User: What surface of the target does this minibinder cover? The target is a bacterial carrier domain-containing protein, and the binder has 93 residues.

Target sequence: MTEQEILDALTRILRDLLADDSIVLTMETRRDDVDGWDSFTYVNFIAVAEMELGVRFSVTDVESFENVGAIVSQAQALRR

Starting binder: SLEEIERKYERATEKFFALLRTGVEETKKRIETIEGLIEKVEEAEGEDLEELIKKLKERIDLFIRYTPFYLERVVRMYIENLENLAEELEALN

Predicted structure:
């Protein structure tokens, strides 16, 4: 999957979780940039992303991601 | 040190129960939303009925798609944290 394909999948997941079709994720988006992206939504987001992308992030990964770009990059690395 | 491992254990355990408690609360809200839509469907007619059934189906789909994965992930995160701490404990002389 390309960087953009992963980004689109993550955007869909977050839109579903927050019931907000206006959300657009970029590689630079931080959790604080999106209203409602609290700890519950973040853990739910990670879990669904893992399932849909066929990857498994470590606890260290999940706790260290500063932005969506970090998530996309790690997902690409794990899919190889 | 042992003190650092104890702090990490306490923090991981507090986070686990907090996420678990929040997960129960949010799951109840999702169920309550579905129940509320069912009640509205039972009272609706015509175009209102069709729209409410569409909303109900969407909410049921979202529940099935997202709710189970959250709970599994919370448990898995705690287990992984404990495994990491066990390794750190083994590293102490």
């Amino acid at each position: 999957m390309t960087e953009q394909e992963i980004l689109d999948a993550l955007t869909r997941i977050l839109r579903d979780l927050l019931a907000d079709d206006s959300i657009v994720l970029t590689m630079e988006t931080r959790r604080d940039d999106v209203d409602g992206w609290d700890s519950f939504t973040y853990v739910n987001f990670i879990a669904v992303a893992e399932m849909e992308l066929g990857v498994r992030f470590s606890v260290t990964d999940v706790e260290s991601f500063e932005n969506v770009g970090a998530i996309v990059s790690q997902a690409q690395a794990l899919r190889r | 040190s042992l003190e650092e491992i104890e702090r990490k254990y306490e923090r991981a355990t507090e986070k686990f129960f907090a996420l678990l408690r929040t997960g129960v609360e949010e799951t109840k809200k999702r169920i309550e939303t579905i129940e509320g839509l069912i009640e509205k469907v039972e009272e609706a007619e015509g175009e209102d009925l069709e729209e409410l059934i569409k909303k109900l189906k969407e909410r049921i789909d979202l529940f099935i798609r997202y709710t189970p994965f959250y709970l599994e992930r919370v448990v898995r995160m705690y287990i992984e944290n404990l495994e990491n701490l066990a390794e750190e404990l083994e590293a102490l002389n």

Advisor: The binder lays two helices across a mostly helical face. Target Phe40, Val43, Ala47 and Val48 form a hydrophobic patch around the polar Asn44, bordered by charged residues such as Asp16, Glu50 and Arg56. All structures and outcomes described here are computed, and none is measured in an experiment.

User: What does the binder substitution p.Tyr66Arg do?

Advisor: Tyr66, on helix 2, rests against target Asp16, Leu17 and Val48, hydrogen-bonds to Asp16 and makes a backbone hydrogen bond to target Asn44. The variant underperforms the starting design in silico. No reliable bound structure emerges, but a flexible, charged chain probably cannot replace the ring's packing.

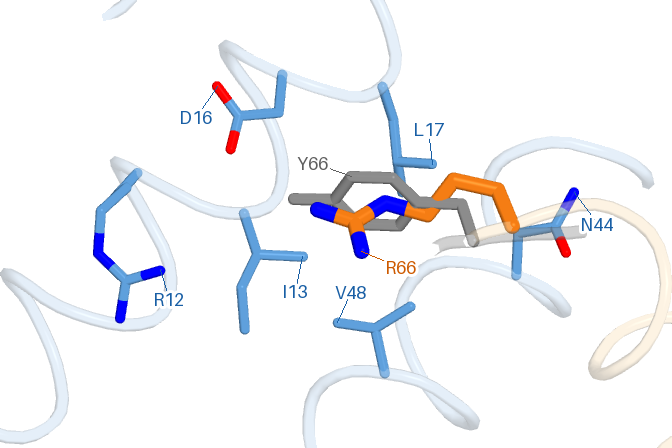
Binder p.Tyr66Arg near target Asp16, Leu17, Asn44 and Val48, with the old side chain gray, the new one orange and target residues blue. These views use one predicted model apiece and draw its polar contacts as dashes; the text counts only contacts that most of the models share.

User: What about p.Arg30Gln?

Advisor: Binder Arg30, on helix 1, lies against target Phe40 and hydrogen-bonds to Asn44. The calculation disfavors the substitution, so the start remains the running best. The binder's placement is uncertain; glutamine may be too short to serve both partners.

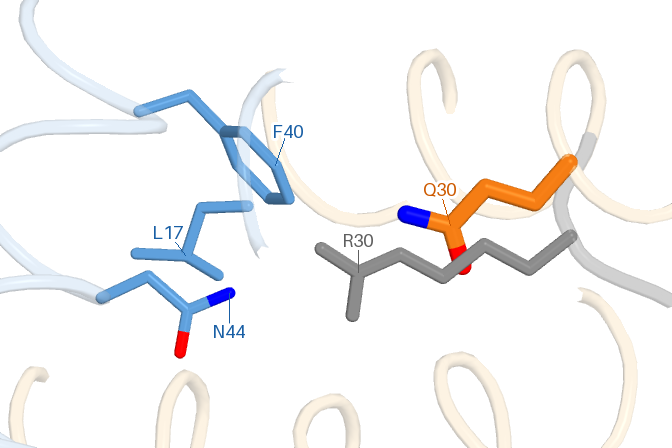
Binder p.Arg30Gln with target Leu17, Phe40 and Asn44.

User: And p.Arg73Leu together with p.Arg76His?

Advisor: Both helix 2 arginines form salt bridges with target Glu50. Arg73 also contacts target Val43 and Ala47 and hydrogen-bonds to the Phe57 backbone, while binder Arg76 leans on target Arg56. This pair is predicted to destabilize the complex greatly. Its geometry is unresolved, though removing the positive charges beside Glu50 is a plausible cause.

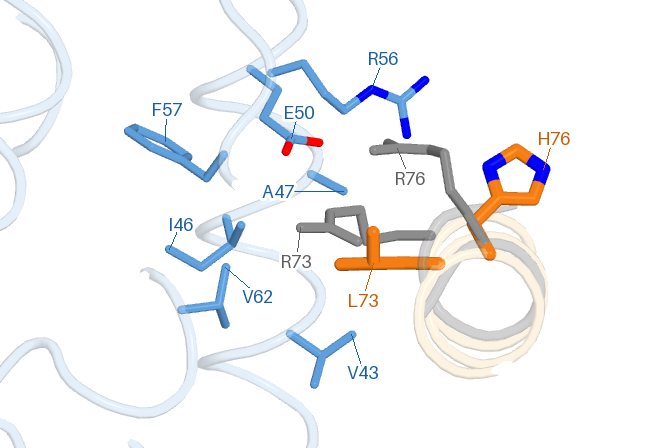
Binder p.Arg73Leu and p.Arg76His with target Glu50, Arg56 and Phe57.

User: How do p.Glu26Lys and p.Arg76Lys fare?

Advisor: Binder Glu26, on helix 1, touches target Phe40, and binder Arg76 meets target Glu50 and Arg56. The variant comes out level in silico and is not kept. Lys26 retains Phe40 and adds a salt bridge to target Asp38, whereas Lys76 loses Glu50 and only grazes Arg56. Gain and loss may cancel.

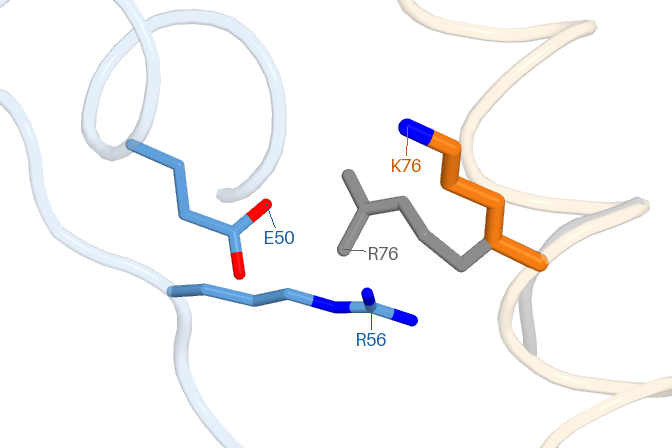
Binder p.Arg76Lys with target Glu50 and Arg56.

User: What happens with p.Arg73Lys?

Advisor: Binder Arg73 reaches across target Val43 and Ala47 to Glu50 and the Phe57 backbone. Lysine is favored by the calculation and joins the running best. It makes the same contacts, while binder Arg76 loses its salt bridge to Glu50, so the contacts do not explain the gain.

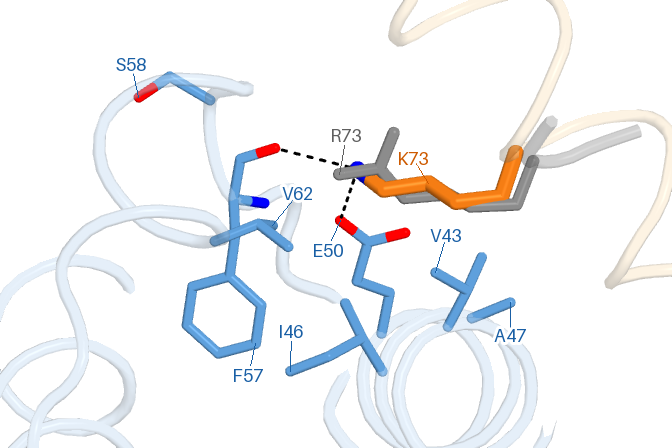
Binder p.Arg73Lys with target Val43, Ala47, Glu50 and Phe57.

User: And p.Glu26Asn?

Advisor: Binder Glu26 sits against target Phe40. This variant outperforms the running best in silico and replaces it. Asn26 still touches the ring, although binder Met77 loses contact with target Val43. A shorter, neutral polar side chain may suit this edge of the patch.

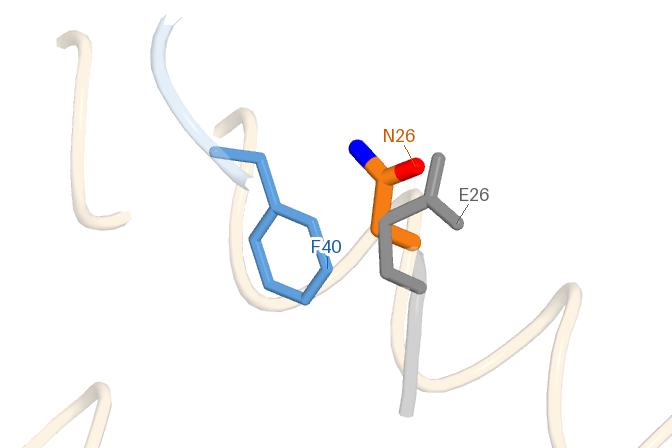
Binder p.Glu26Asn beside target Phe40.

User: What about p.Lys15Val with p.Arg76Lys?

Advisor: Binder Lys15, on helix 1, forms a salt bridge with target Glu63, and binder Arg76 rests on target Arg56 despite their like charges. The calculation strongly disfavors the pair and yields no dependable arrangement. Valine cannot keep the salt bridge, which may contribute, but the two effects are not separated.

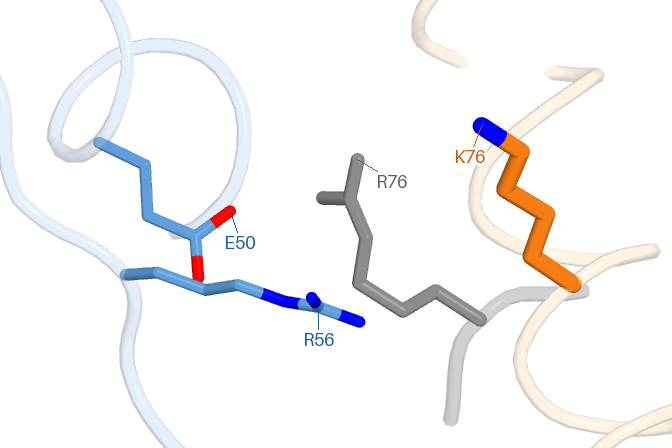
Binder p.Arg76Lys near target Glu50 and Arg56.

User: What does p.Lys15Tyr do alone?

Advisor: It replaces the binder's charged partner for target Glu63. The variant underperforms in silico. Tyr15 merely brushes target Ser39 and Val43; binder Met77 regains Val43, and binder Phe69 loses target Ala47. Such light packing probably fails to repay the lost salt bridge.

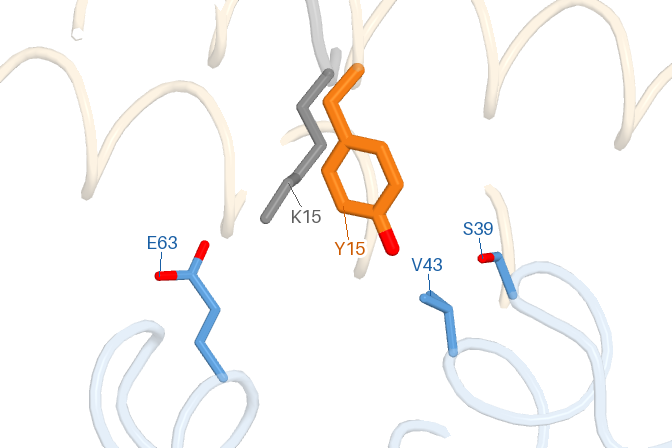
Binder p.Lys15Tyr with target Ser39, Val43 and Glu63.

User: How about p.Arg30Asp?

Advisor: Binder Arg30 engages target Phe40 and Asn44. Aspartate is predicted to destabilize the complex severely. It holds no lasting target contact, and binder Tyr66 loses its backbone hydrogen bond to Asn44, although binder Met77 picks up target Val43. Aspartate likely lacks both the reach and the hydrogen-bond donor that arginine supplies.

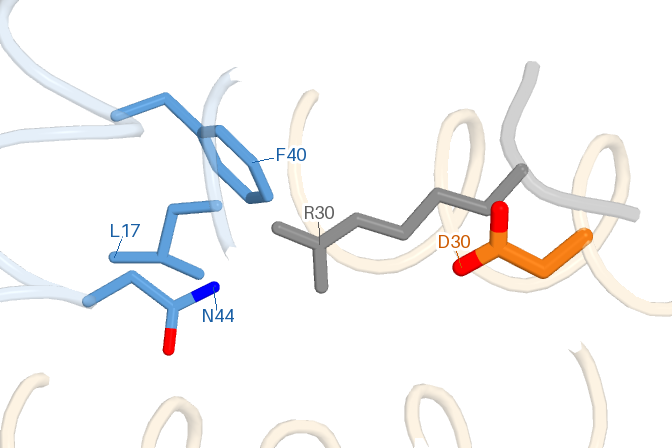
Binder p.Arg30Asp with target Leu17, Phe40 and Asn44.

User: And p.Asn26Leu?

Advisor: Binder Asn26 contacts target Phe40. In silico, leucine underperforms by a wide margin. It leaves Phe40 and only skims target Asn44, and binder Arg30 also comes off Phe40. The branched hydrophobic chain may disturb local packing, even beside an aromatic ring.

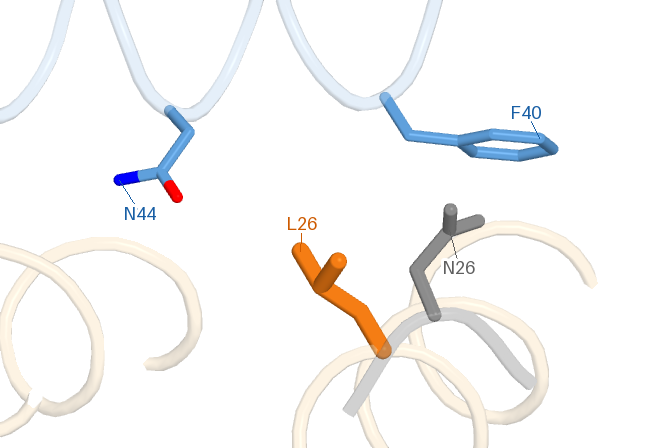
Binder p.Asn26Leu with target Phe40 and Asn44.

User: What comes of p.Leu62Ile?

Advisor: Binder Leu62, on helix 2, lies against target Asp16. The calculation finds little difference, and the running best stands. Ile62 keeps that contact, and binder Met77 gains target Val43. The position seems indifferent to where the side chain branches.

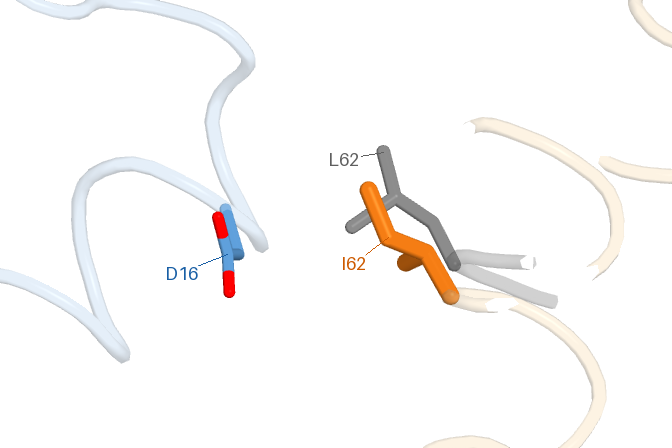
Binder p.Leu62Ile beside target Asp16.

User: What about p.Thr22Leu with p.Phe69Val?

Advisor: Binder Thr22, on helix 1, touches target Phe40, while Phe69, on helix 2, covers target Ala47, Val48 and Met51. The pair is predicted to stabilize the complex, and both substitutions carry forward. Leu22 keeps Phe40, Val69 keeps Ala47 and Val48 but releases Met51, and binder Met77 gains target Val43. Leucine may offer Phe40 a more hydrophobic surface, or valine may fit more easily; neither can be credited alone.

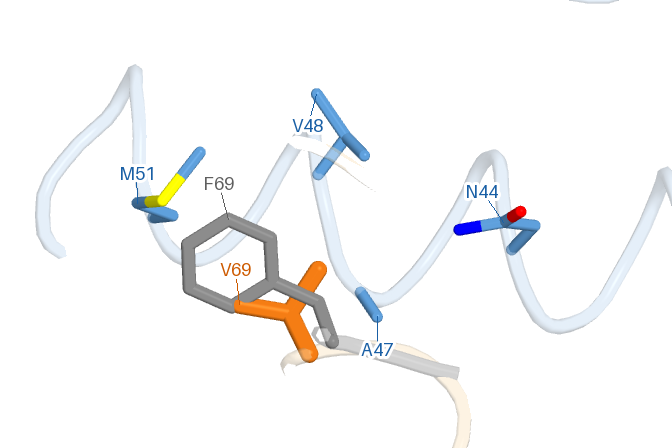
Binder p.Phe69Val with target Ala47, Val48 and Met51.

User: How do p.Tyr66Ile and p.Tyr70Trp fare together?

Advisor: Binder Tyr66 engages target Asp16, Leu17, Asn44 and Val48, and Tyr70, a turn along helix 2, nestles against target Phe40, Val43 and Asn44. This variant is disfavored by the calculation. Ile66 retains only Leu17 and Val48, and Trp70 loses Val43. Binder Arg30 trades Phe40 and Asn44 for the target Leu17 backbone, while binder Leu19 exchanges target Ser39 for Phe40. Disrupted hydrogen bonding around Asn44 probably contributes.

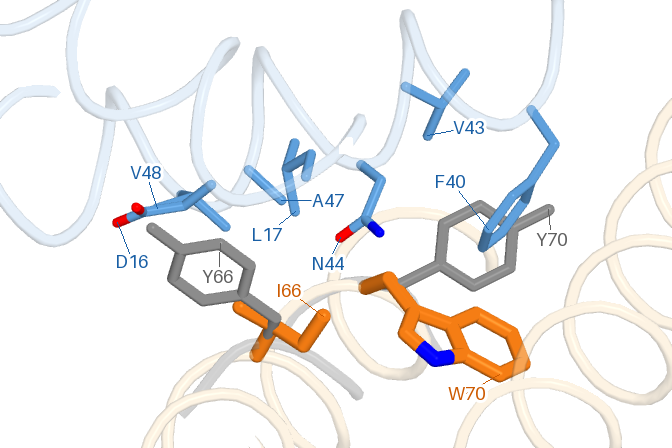
Binder p.Tyr66Ile and p.Tyr70Trp with target Asp16, Leu17, Phe40, Val43, Asn44 and Val48.

User: And p.Arg30Glu?

Advisor: Binder Arg30 still spans target Phe40 and Asn44. Glutamate underperforms heavily in silico. It finds no stable partner, and binder Tyr66 loses both its packing and its hydrogen bond with target Asp16. A carboxylate cannot donate arginine's hydrogen bond and may be unwelcome on this acidic target.

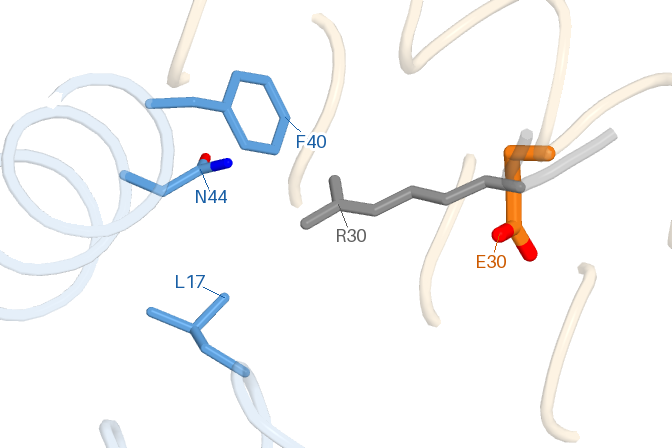
Binder p.Arg30Glu with target Leu17, Phe40 and Asn44.

User: What does p.Arg30Leu do?

Advisor: It puts a hydrophobic side chain where binder Arg30 meets target Phe40 and Asn44. A large destabilization of the complex is predicted. Leu30 makes no persistent contact, binder Tyr66 loses its backbone hydrogen bond to Asn44, and binder Arg65 loses its salt bridge to target Glu52. Hydrophobicity alone apparently cannot replace a long chain with a hydrogen-bonding tip.

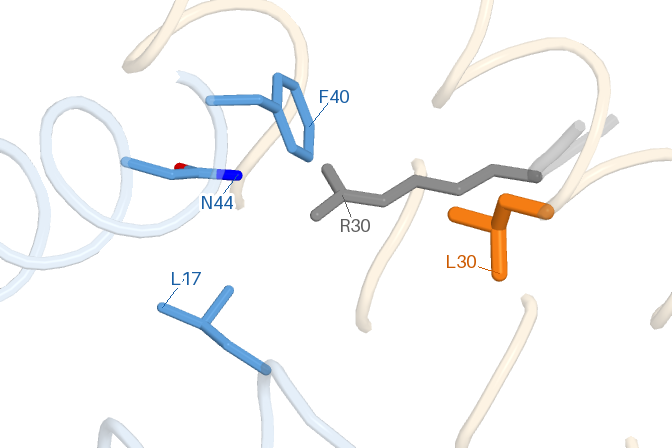
Binder p.Arg30Leu with target Leu17, Phe40 and Asn44.

User: How about p.Leu62Ile with p.Asn81Leu?

Advisor: On binder helix 2, Leu62 now only grazes target Asp16, and Asn81 touches target Val59. The variant roughly ties the running best in silico and is set aside. Ile62 settles against Asp16 and Leu81 keeps Val59, while binder Leu19 loses target Ser39. Both positions appear tolerant of these swaps.

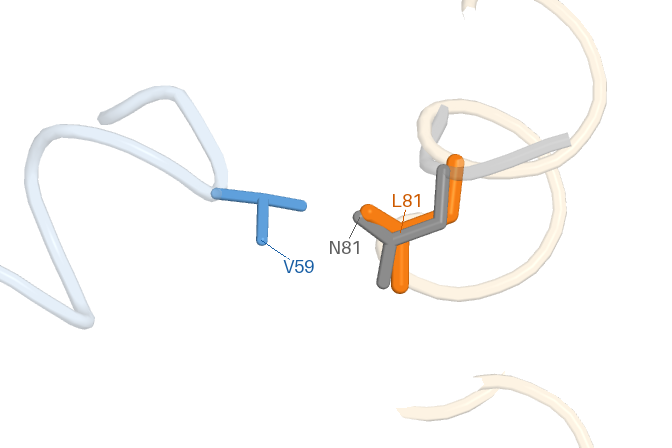
Binder p.Asn81Leu beside target Val59.

User: And p.Leu22Met?

Advisor: Binder Leu22 rests on target Phe40. The calculation has no clear preference, so leucine stays. Met22 reaches target Ser39 as well as Phe40, while binder Glu80 loses target Ser58. Either hydrophobic chain seems able to cover the ring.

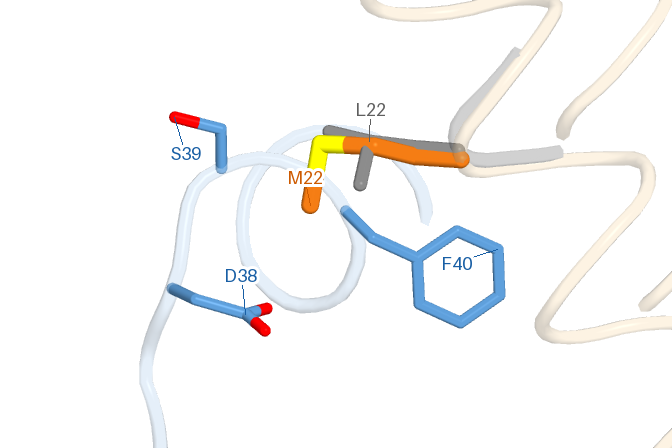
Binder p.Leu22Met with target Asp38, Ser39 and Phe40.

User: What does p.Tyr70Trp do alone?

Advisor: Binder Tyr70 fits against target Phe40, Val43 and Asn44. Tryptophan is strongly disfavored by the calculation. It loses Val43, and binder Arg30 again loses Phe40 and Asn44, although binder Leu19 and Val69 gain target Phe40 and Met51, respectively. The larger ring may displace Arg30. The contacts leave unclear why the penalty is smaller alongside p.Tyr66Ile.

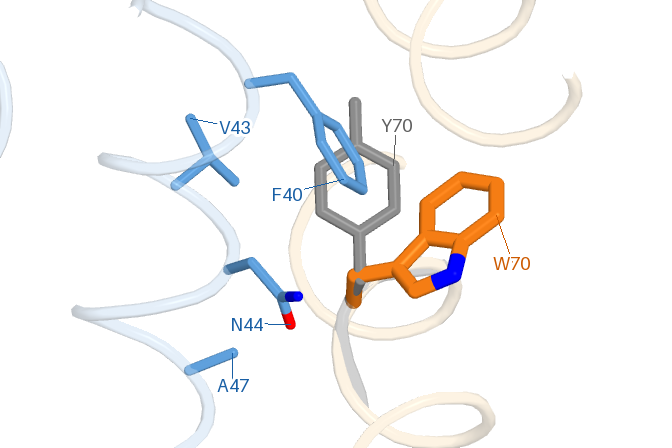
Binder p.Tyr70Trp with target Phe40, Val43, Asn44 and Ala47.

User: Which design ranks highest overall?

Advisor: The design carrying p.Thr22Leu, p.Glu26Asn, p.Phe69Val and p.Arg73Lys. It far outperforms the start in silico, and its interface is predicted with confidence.

Final binder: SLEEIERKYERATEKFFALLRLGVENTKKRIETIEGLIEKVEEAEGEDLEELIKKLKERIDLFIRYTPVYLEKVVRMYIENLENLAEELEALN

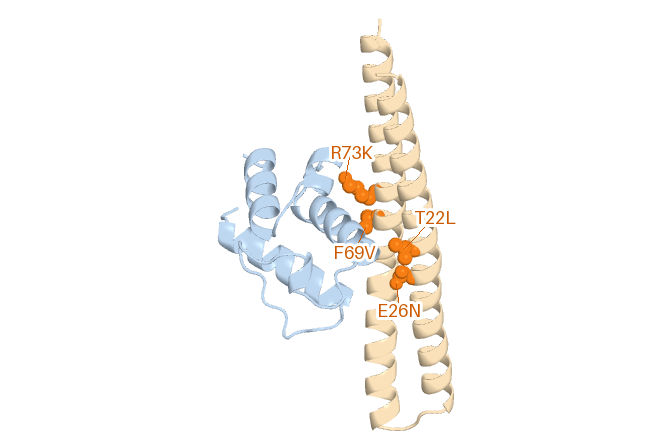
The whole final complex, with the target pale blue, the binder pale orange and side chains that differ from the start as orange spheres.

User: What does this target want from a binder?

Advisor: The predictions favor binder Arg30, Tyr66 and Tyr70 gathered around target Asn44: a long hydrogen-bond donor that also lies on target Phe40, and tyrosines that cover the hydrophobic patch, with Tyr66 bonding to target Asp16. They also favor lysines at binder positions 15 and 73, paired with target Glu63 and Glu50.

Beside target Phe40, the calculation prefers a small, neutral polar residue at binder position 26. It favors a hydrophobic chain at 22 together with the compact valine at 69, though their separate contributions are unknown. Binder positions 62 and 81 look more permissive.

The predictions argue against shorter or acidic side chains at binder position 30, leucine at 26, tryptophan at 70, arginine at 66, and removing the positive charges that face target Glu50 and Glu63.